Side-chain swaps in a minibinder against a DUF1795 protein

The target is a DUF1795 domain-containing protein from a Polaromonas species.

Target sequence: MYKNTVFLKPAGWHELEGKAAANAFPMGTYATSPEPFSENKQFEMGITVQIFSGTQRLRGLEAKKAAVMFVKLALDKHKKEEVLMLSQMPSGDFERTVFRFRDAPPGLKPVIIHQFILANNVTDSMHVFTFESPEDTWAENWAKYGAPVISRLQVVPQLPIN

Starting binder sequence: MDLEEYAADASLSRSQVFAFVLIYAPLVDDDDEDEAESIVLLLLKKFDNEDTKKEIFELFKKLRKEKRER

The two are predicted to dock like this:
């Protein structure tokens, strides 16, 4: 279990783990997709986790406040009609955020992006879980892959979440 | 350097790099701004779409400008 989080990838999917050990801001990434990864090809459908550690310790910003800042900046970037779902649910030292939006830049295939953000002031970390799929196949891929993975996601902060 | 390793090995989507920039840019210290810009440029090297690269880089610079003006 990495830092109180359990993640189950769909069977048969490819994985890529990256570490952005920025000198002053550690970040981890993990990606999984039914498509093989390559340097010149981006997957069309997949799941990622981006883990931002030390937001308070290294940058003076609580993880919960970092999550609030992220949503504010993301809303400023998107048109109102592109935002399909937004929910922020604080609970003590934690905040659970759901942010779903449509991304359809000119010349690119439209996608729907579902982000589940878990901010944890106890572990001083923010996990951004992202499920991404083409809009024309979203309903099938969400039902088959996105929703089951998100519903099985377990966050077990060290203490005192339970 | 771990940053170059990350950029070389990652196959990040457009949305993943946007999420990184939205989180990372406001949290960078002014003393580290040149390093931060280099990190963003390394992440952008993997995209074929020049409009995407321009959009992401301009977002990074906008967020840095807004941070400096606060």
């Amino acid at each position: 279990m990495y830092k109180n989080t359990v993640f189950l990838k769909p069977a048969g999917w490819h994985e890529l783990e990256g570490k952005a050990a920025a000198n002053a801001f550690p970040m981890g990434t993990y990606a999984t997709s039914p498509e093989p990864f390559s340097e010149n090809k981006q997957f069309e459908m997949g799941i990622t986790v981006q883990i931002f550690s030390g937001t308070q310790r290294l940058r003076g910003l609580e993880a919960k406040k970092a999550a609030v800042m992220f949503v504010k900046l993301a809303l400023d970037k998107h048109k109102k009609e592109e935002v399909l779902m937004l929910s922020q649910m604080p609970s003590g030292d934690f905040e659970r955020t759901v942010f779903r939006f449509r991304d359809a830049p000119p010349g690119l295939k439209p996608v729907i992006i579902h982000q589940f953000i878990l901010a944890n002031n106890v572990t001083d970390s923010m996990h951004v879980f992202t499920f991404e799929s083409p809009e024309d196949t979203w309903a099938e891929n969400w039902a088959k892959y996105g929703a089951p993975v998100i519903s099985r996601l377990q966050v077990v902060p060290q203490l005192p979440i339970n | 350097m771990d940053l170059e390793e990350y950029a070389a090995d990652a196959s990040l989507s457009r949305s993943q790099v946007f999420a990184f920039v939205l989180i990372y840019a406001p949290l960078v210290d002014d003393d580290d701004e040149d390093e931060a810009e280099s990190i963003v440029l390394l992440l952008l090297k993997k995209f074929d779409n020049e409009d995407t690269k321009k959009e992401i880089f301009e977002l990074f610079k906008k967020l840095r400008k807004e941070k400096r003006e606060r």

Every structure, gain and loss described here is a computational estimate, and none has been measured.

Candidate 1. Ala19Asn, in the binder's second helix, gives a predicted gain over the starting design. Alanine only rests against target Phe70, whereas asparagine keeps that contact and hydrogen-bonds to target Gln50 and Gln115. Its small amide, able to both donate and accept hydrogen bonds, probably suits these glutamines. This candidate becomes the reference, the design on which further swaps are made and judged.

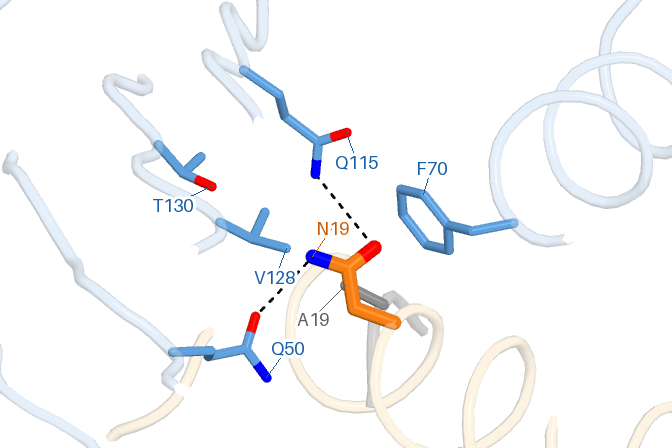
Ala19Asn near target Gln50, Phe70 and Gln115, with the old side chain gray, the new one orange and target residues blue. Throughout, dashed lines are the polar contacts of just the one model drawn; only those that persist from model to model count as bonds in the text.

Candidate 2. Ser11Lys/Ser15Arg also brings a predicted gain. In a binder loop, Lys11 lies against target Glu39, where serine only grazed the surface. In helix 2, position 15 trades a hydrogen bond to target Glu132 for a salt bridge with Asp103 and contact with Phe101 and Ile113. Arginine's long stem and charged tip plausibly fit this mixed patch, though the credit cannot be divided. Both swaps enter the reference.

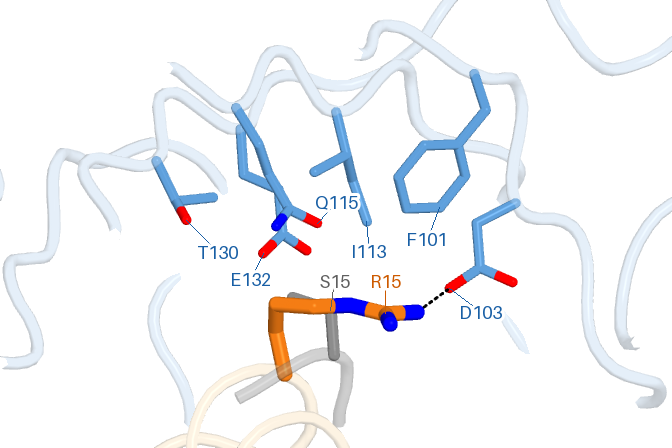
Ser15Arg beside target Phe101, Asp103, Ile113 and Glu132.

Candidate 3. With Gln16Met/Ser38Glu, the predicted loss is large. Met16, in helix 2, keeps the backbone hydrogen bond to target Gln50 but lies against Phe43 and Thr48 instead of Thr48 and Gln50. The binder shifts, and its Ile23 leaves target Phe25 and Ala66. Position 38, in helix 3, makes no lasting contact either way. The reference stands.

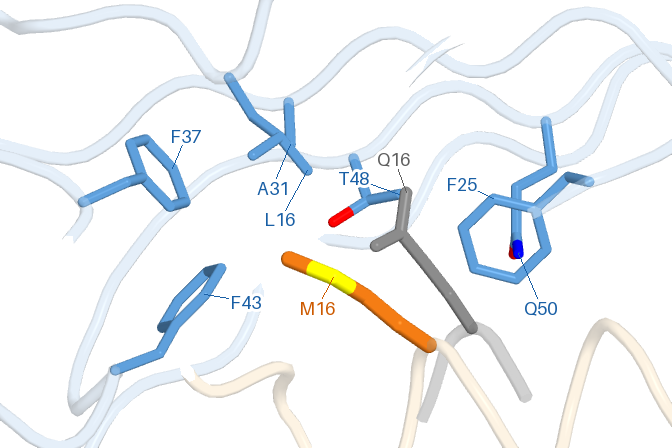
Gln16Met with target Phe43, Thr48 and Gln50.

Candidate 4. Tyr6Phe/Gln16Met produces a predicted loss. In helix 1, Tyr6 skims target Ala21, while Phe6 settles against Ala20. Met16 retains glutamine's contacts and adds target Thr29, but binder Arg14 leaves target Pro105. These contacts offer no clear explanation, and neither swap is kept.

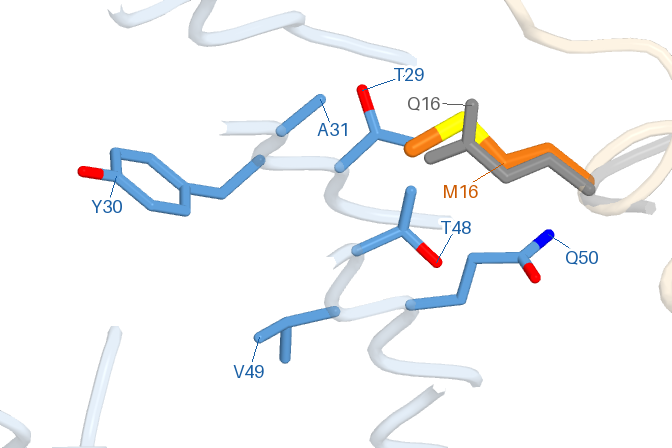
Gln16Met among target Thr29, Thr48 and Gln50.

Candidate 5. Lys11Leu/Asn19Lys leads to a large predicted loss, and the binder can no longer be placed reliably. The swaps remove the lysine beside target Glu39 and the amide bonded to target Gln50. A long, charged side chain may fit poorly next to target Phe70, but either swap could be responsible. Both are discarded.

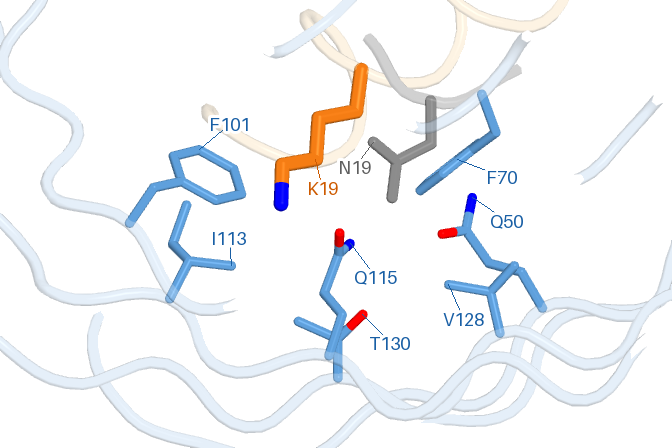
Asn19Lys near target Gln50, Phe70 and Gln115.

Candidate 6. Thr52Glu, in helix 4, registers a predicted loss. Threonine brushes target Leu108, and glutamate finds no consistent partner. Elsewhere, binder Gln16 gains a hydrogen bond to the backbone of target Tyr30, so the contacts leave the loss unexplained. The reference keeps Thr52.

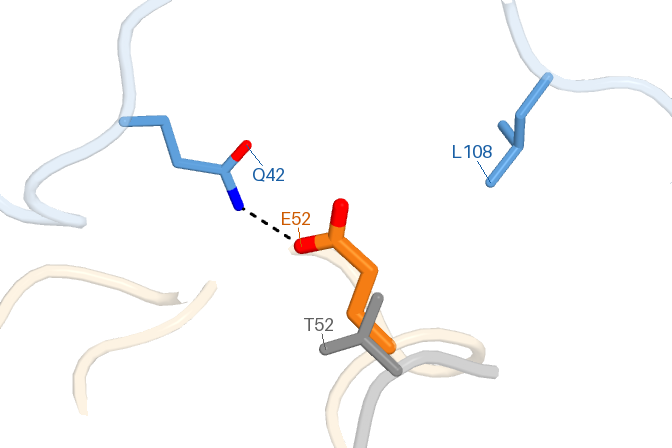
Thr52Glu with target Gln42 and Leu108.

Candidate 7. For Leu27Phe/Ile39Lys, the outcome is a large predicted loss. Phe27, in helix 2, meets the same target residues as leucine: Arg59, Leu61 and Met69. Position 39, in helix 3, remains peripheral. The binder moves, however, separating its Ile23 from target Ala66 and its Tyr24 from target Phe25. The bulkier ring may push the helix aside, although it is not tested alone. The reference is unchanged.

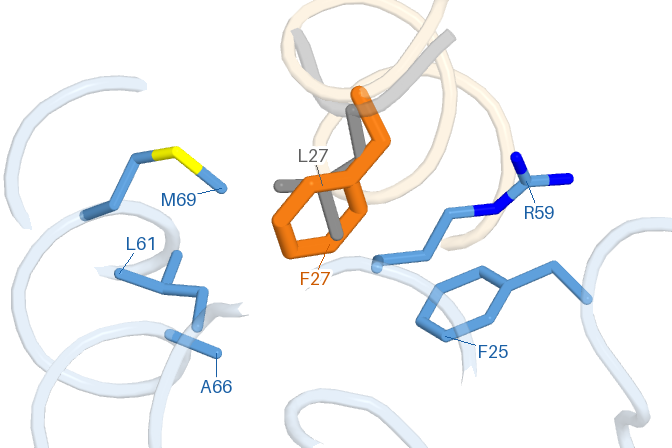
Leu27Phe beside target Arg59, Leu61 and Met69.

Candidate 8. Tyr6Phe/Phe20Leu results in a predicted loss. In helix 2, Phe20 covers target Ala21 and Met27, whereas leucine only grazes Thr29 and Gln50. The binder repositions, bringing its Phe6 against target Leu16, Glu17 and Thr29. Leucine may be too small to replace the ring's broad nonpolar face. Both swaps are dropped.

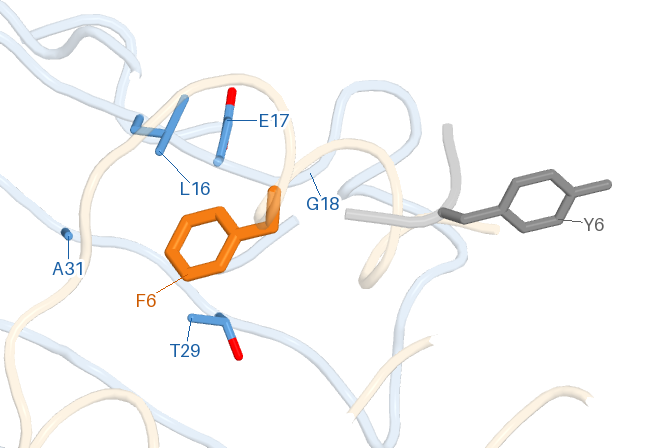
Tyr6Phe near target Leu16, Glu17 and Thr29, with the old binder overlaid on the new pose.

Candidate 9. A predicted loss follows Lys11Ser/Asn49Asp. Ser11 touches target Leu16 and Lys41 but gives up lysine's contact with Glu39. Loop position 49 stays at the fringe of target Leu108. Removing a positive charge beside a glutamate is a plausible cause, though not an isolated one. The reference stays.

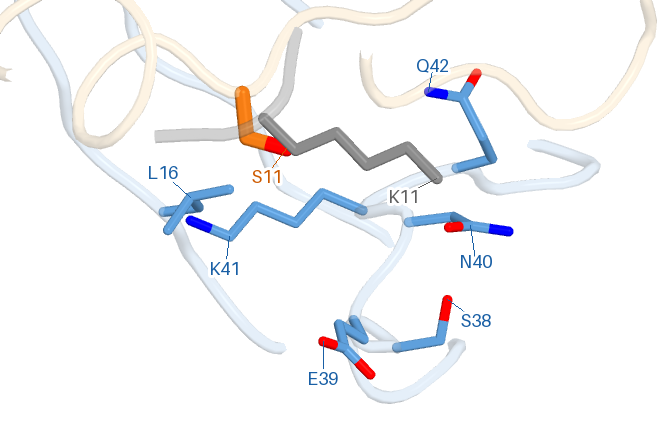
Lys11Ser with target Leu16, Glu39 and Lys41.

Candidate 10. Tyr6Phe/Ile23Met/Thr52Glu yields a predicted gain. Phe6 lies against target Lys19, Ala21 and Met27, where tyrosine made only glancing contact. Met23, in helix 2, keeps target Phe52, Phe70 and Met126 while releasing Phe25, Ala66 and Met69, and its flexible, unbranched chain may suit this hydrophobic cluster. Glu52 remains marginal. Binder Gln16 also gains hydrogen bonds to the backbone of target Tyr30 and Val49. No swap can take sole credit, and Thr52Glu was unfavorable alone, but all three pass into the reference.

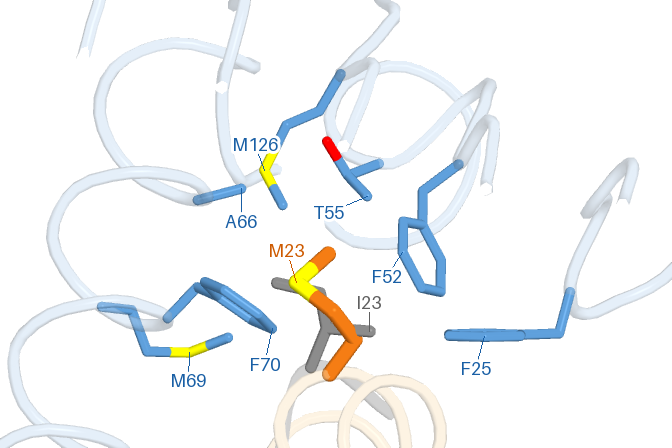
Ile23Met among target Phe52, Phe70 and Met126.

Candidate 11. Gln16Met/Asp32Glu/Asp51Leu shows a predicted loss. Methionine adds contact with target Thr29 but cannot reproduce glutamine's hydrogen bonds to Tyr30 and Val49. This may outweigh the new salt bridge from Glu32, in a binder loop, to target Arg59. Position 51, in helix 4, still only skims target Pro106. None is retained.

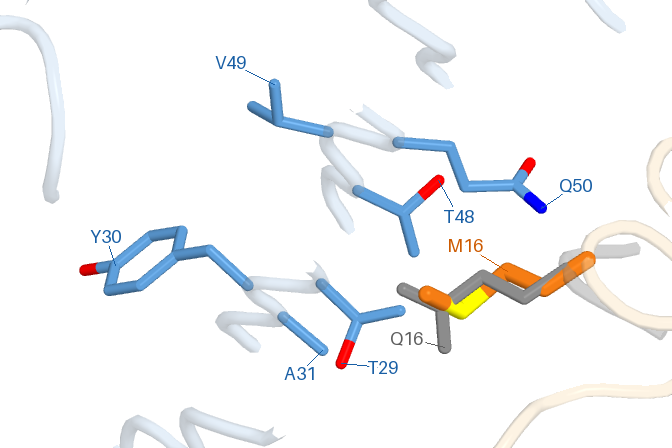
Gln16Met beside target Thr29, Tyr30 and Val49.

Candidate 12. Asn19Ala/Leu22Phe/Met23Phe incurs a large predicted loss, with no dependable model of the complex. Alanine cannot hydrogen-bond to target Gln50 and Gln115. The new rings in helix 2 may also crowd the surface around target Phe70, which both Leu22 and Met23 touch. The reference holds.

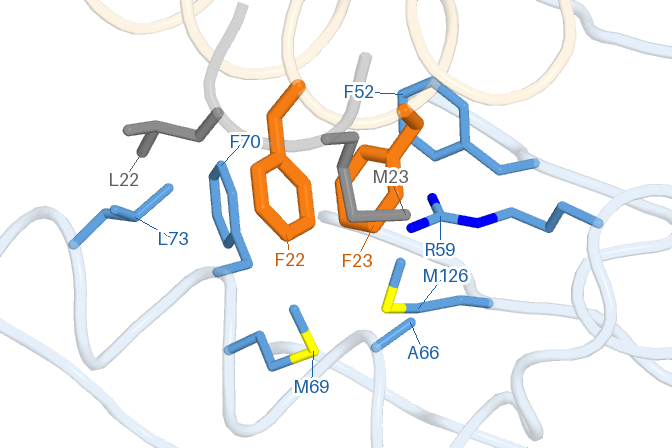
Leu22Phe and Met23Phe near target Phe52, Phe70 and Leu73.

Candidate 13. Gln16Met alone causes a large predicted loss. The backbone hydrogen bond to target Gln50 survives, but the side-chain bonds to Tyr30 and Val49 disappear, and the binder shifts as methionine meets target Phe25. Every candidate with this swap has lost ground, even when the reference lacked those bonds, suggesting that a polar amide generally suits these target strands better. Gln16 stays.

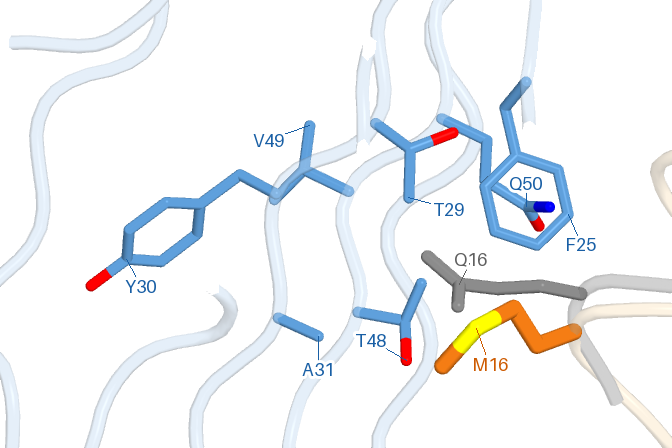
Gln16Met with target Phe25, Tyr30, Val49 and Gln50.

Candidate 14. Under Asn19Met/Asp48Asn, the predicted loss is large and the binder's placement is uncertain. Methionine lacks the amide that pairs with target Gln50 and Gln115, while loop residue 48 loses its charge beside target Asn40. Candidate 1 makes the missing amide the likelier cause. Neither swap goes forward.

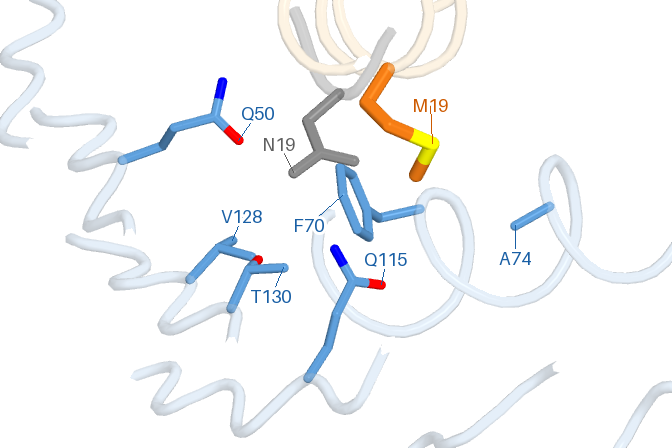
Asn19Met near target Gln50, Phe70 and Gln115.

Candidate 15. By itself, Lys11Leu gives a large predicted loss. Lysine lies against target Leu16 and Glu39, whereas leucine meets Met27. Farther away, binder Asn19 loses its bond to target Gln115, and binder Leu27 and Asp29 lose their polar links to target Arg59. Together with the serine result, this suggests that a long, positive side chain helps seat the loop. The reference keeps lysine.

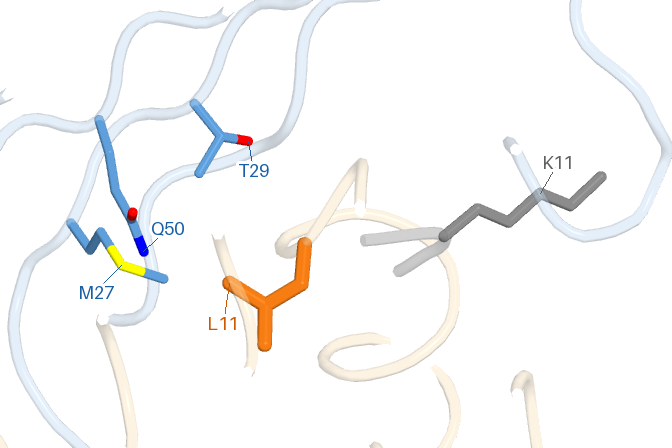
Lys11Leu near target Met27, Thr29 and Gln50, with the old binder overlaid on the new pose.

Candidate 16. Asn19Ala/Phe20Leu/Glu33Asp ends in a large predicted loss, without a trustworthy binding arrangement. It removes both the amide bonded to target Gln50 and Gln115 and the ring covering target Phe25 and Met27. These probably matter more than shortening Glu33, in helix 3, which has no stable partner on the target. All are set aside.

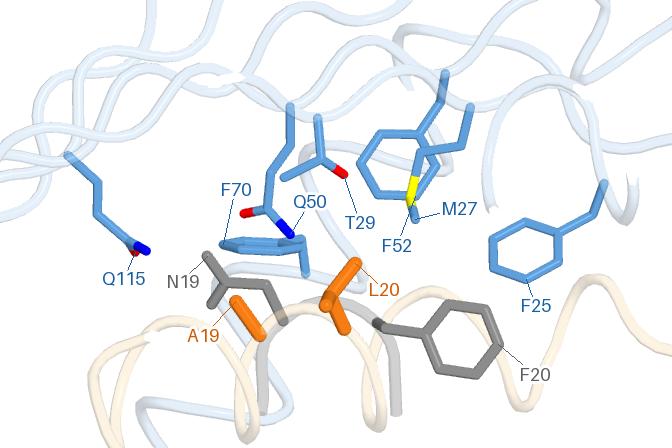
Asn19Ala and Phe20Leu with target Phe25, Met27, Gln50 and Gln115.

Candidate 17. The predicted loss from Arg14His/Pro26Phe/Asp51Ile is large. His14, in helix 2, keeps the backbone hydrogen bond to target Gln42 but leaves Pro105. Binder Phe26 adds target Leu61 to proline's contact with Met69, and binder Ile51 settles against target Pro106. Meanwhile, binder Arg15 and Tyr24 part from target Phe101 and Phe25, respectively. The added nonpolar contacts apparently fail to compensate, and the reference remains.

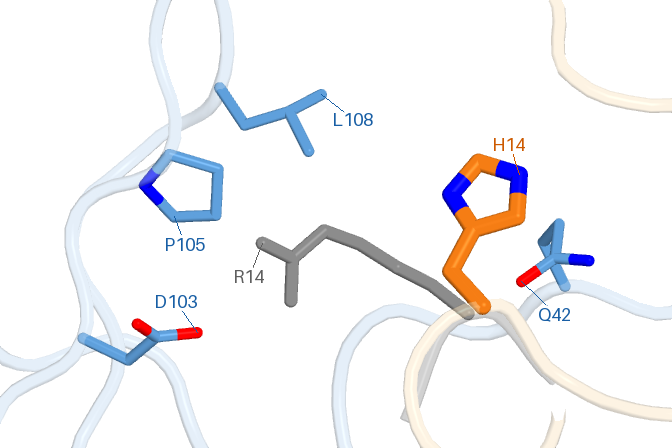
Arg14His beside target Gln42, Asp103 and Pro105.

The best design is candidate 10, carrying Tyr6Phe/Ser11Lys/Ser15Arg/Ala19Asn/Ile23Met/Thr52Glu. It shows a large predicted gain over the start, and its interface is modelled with confidence.

Final binder sequence: MDLEEFAADAKLSRRQVFNFVLMYAPLVDDDDEDEAESIVLLLLKKFDNEDEKKEIFELFKKLRKEKRER

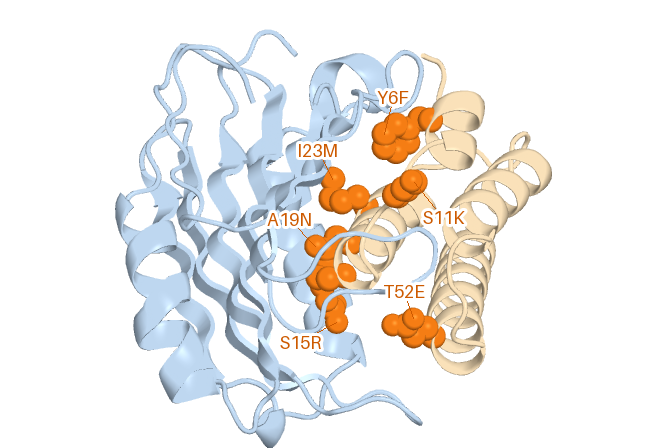
The final complex, with the target pale blue, the binder pale orange and side chains that differ from the start as orange spheres.

Against this target, the predictions favor an interface carried by the binder's second helix and the loop before it. Single swaps give the firmest evidence: asparagine at 19 for target Gln50 and Gln115, glutamine at 16 for the backbone of target Tyr30 and Val49, and lysine at 11 beside target Glu39. Combined swaps support arginine at 15 for target Asp103, Phe101 and Ile113, an aromatic ring at 20 over target Phe25 and Met27, and flexible methionine at 23 among target Phe52, Phe70 and Met126.

The predictions disfavor methionine at 16 and leucine at 11. Less certainly, they argue against replacing Asn19 or Arg14, shrinking Phe20, or adding phenylalanine at binder positions 22, 23, 26 and 27. Overall, they favor keeping polar side chains where the target offers polar partners, with moderately sized hydrophobic ones around target Phe70.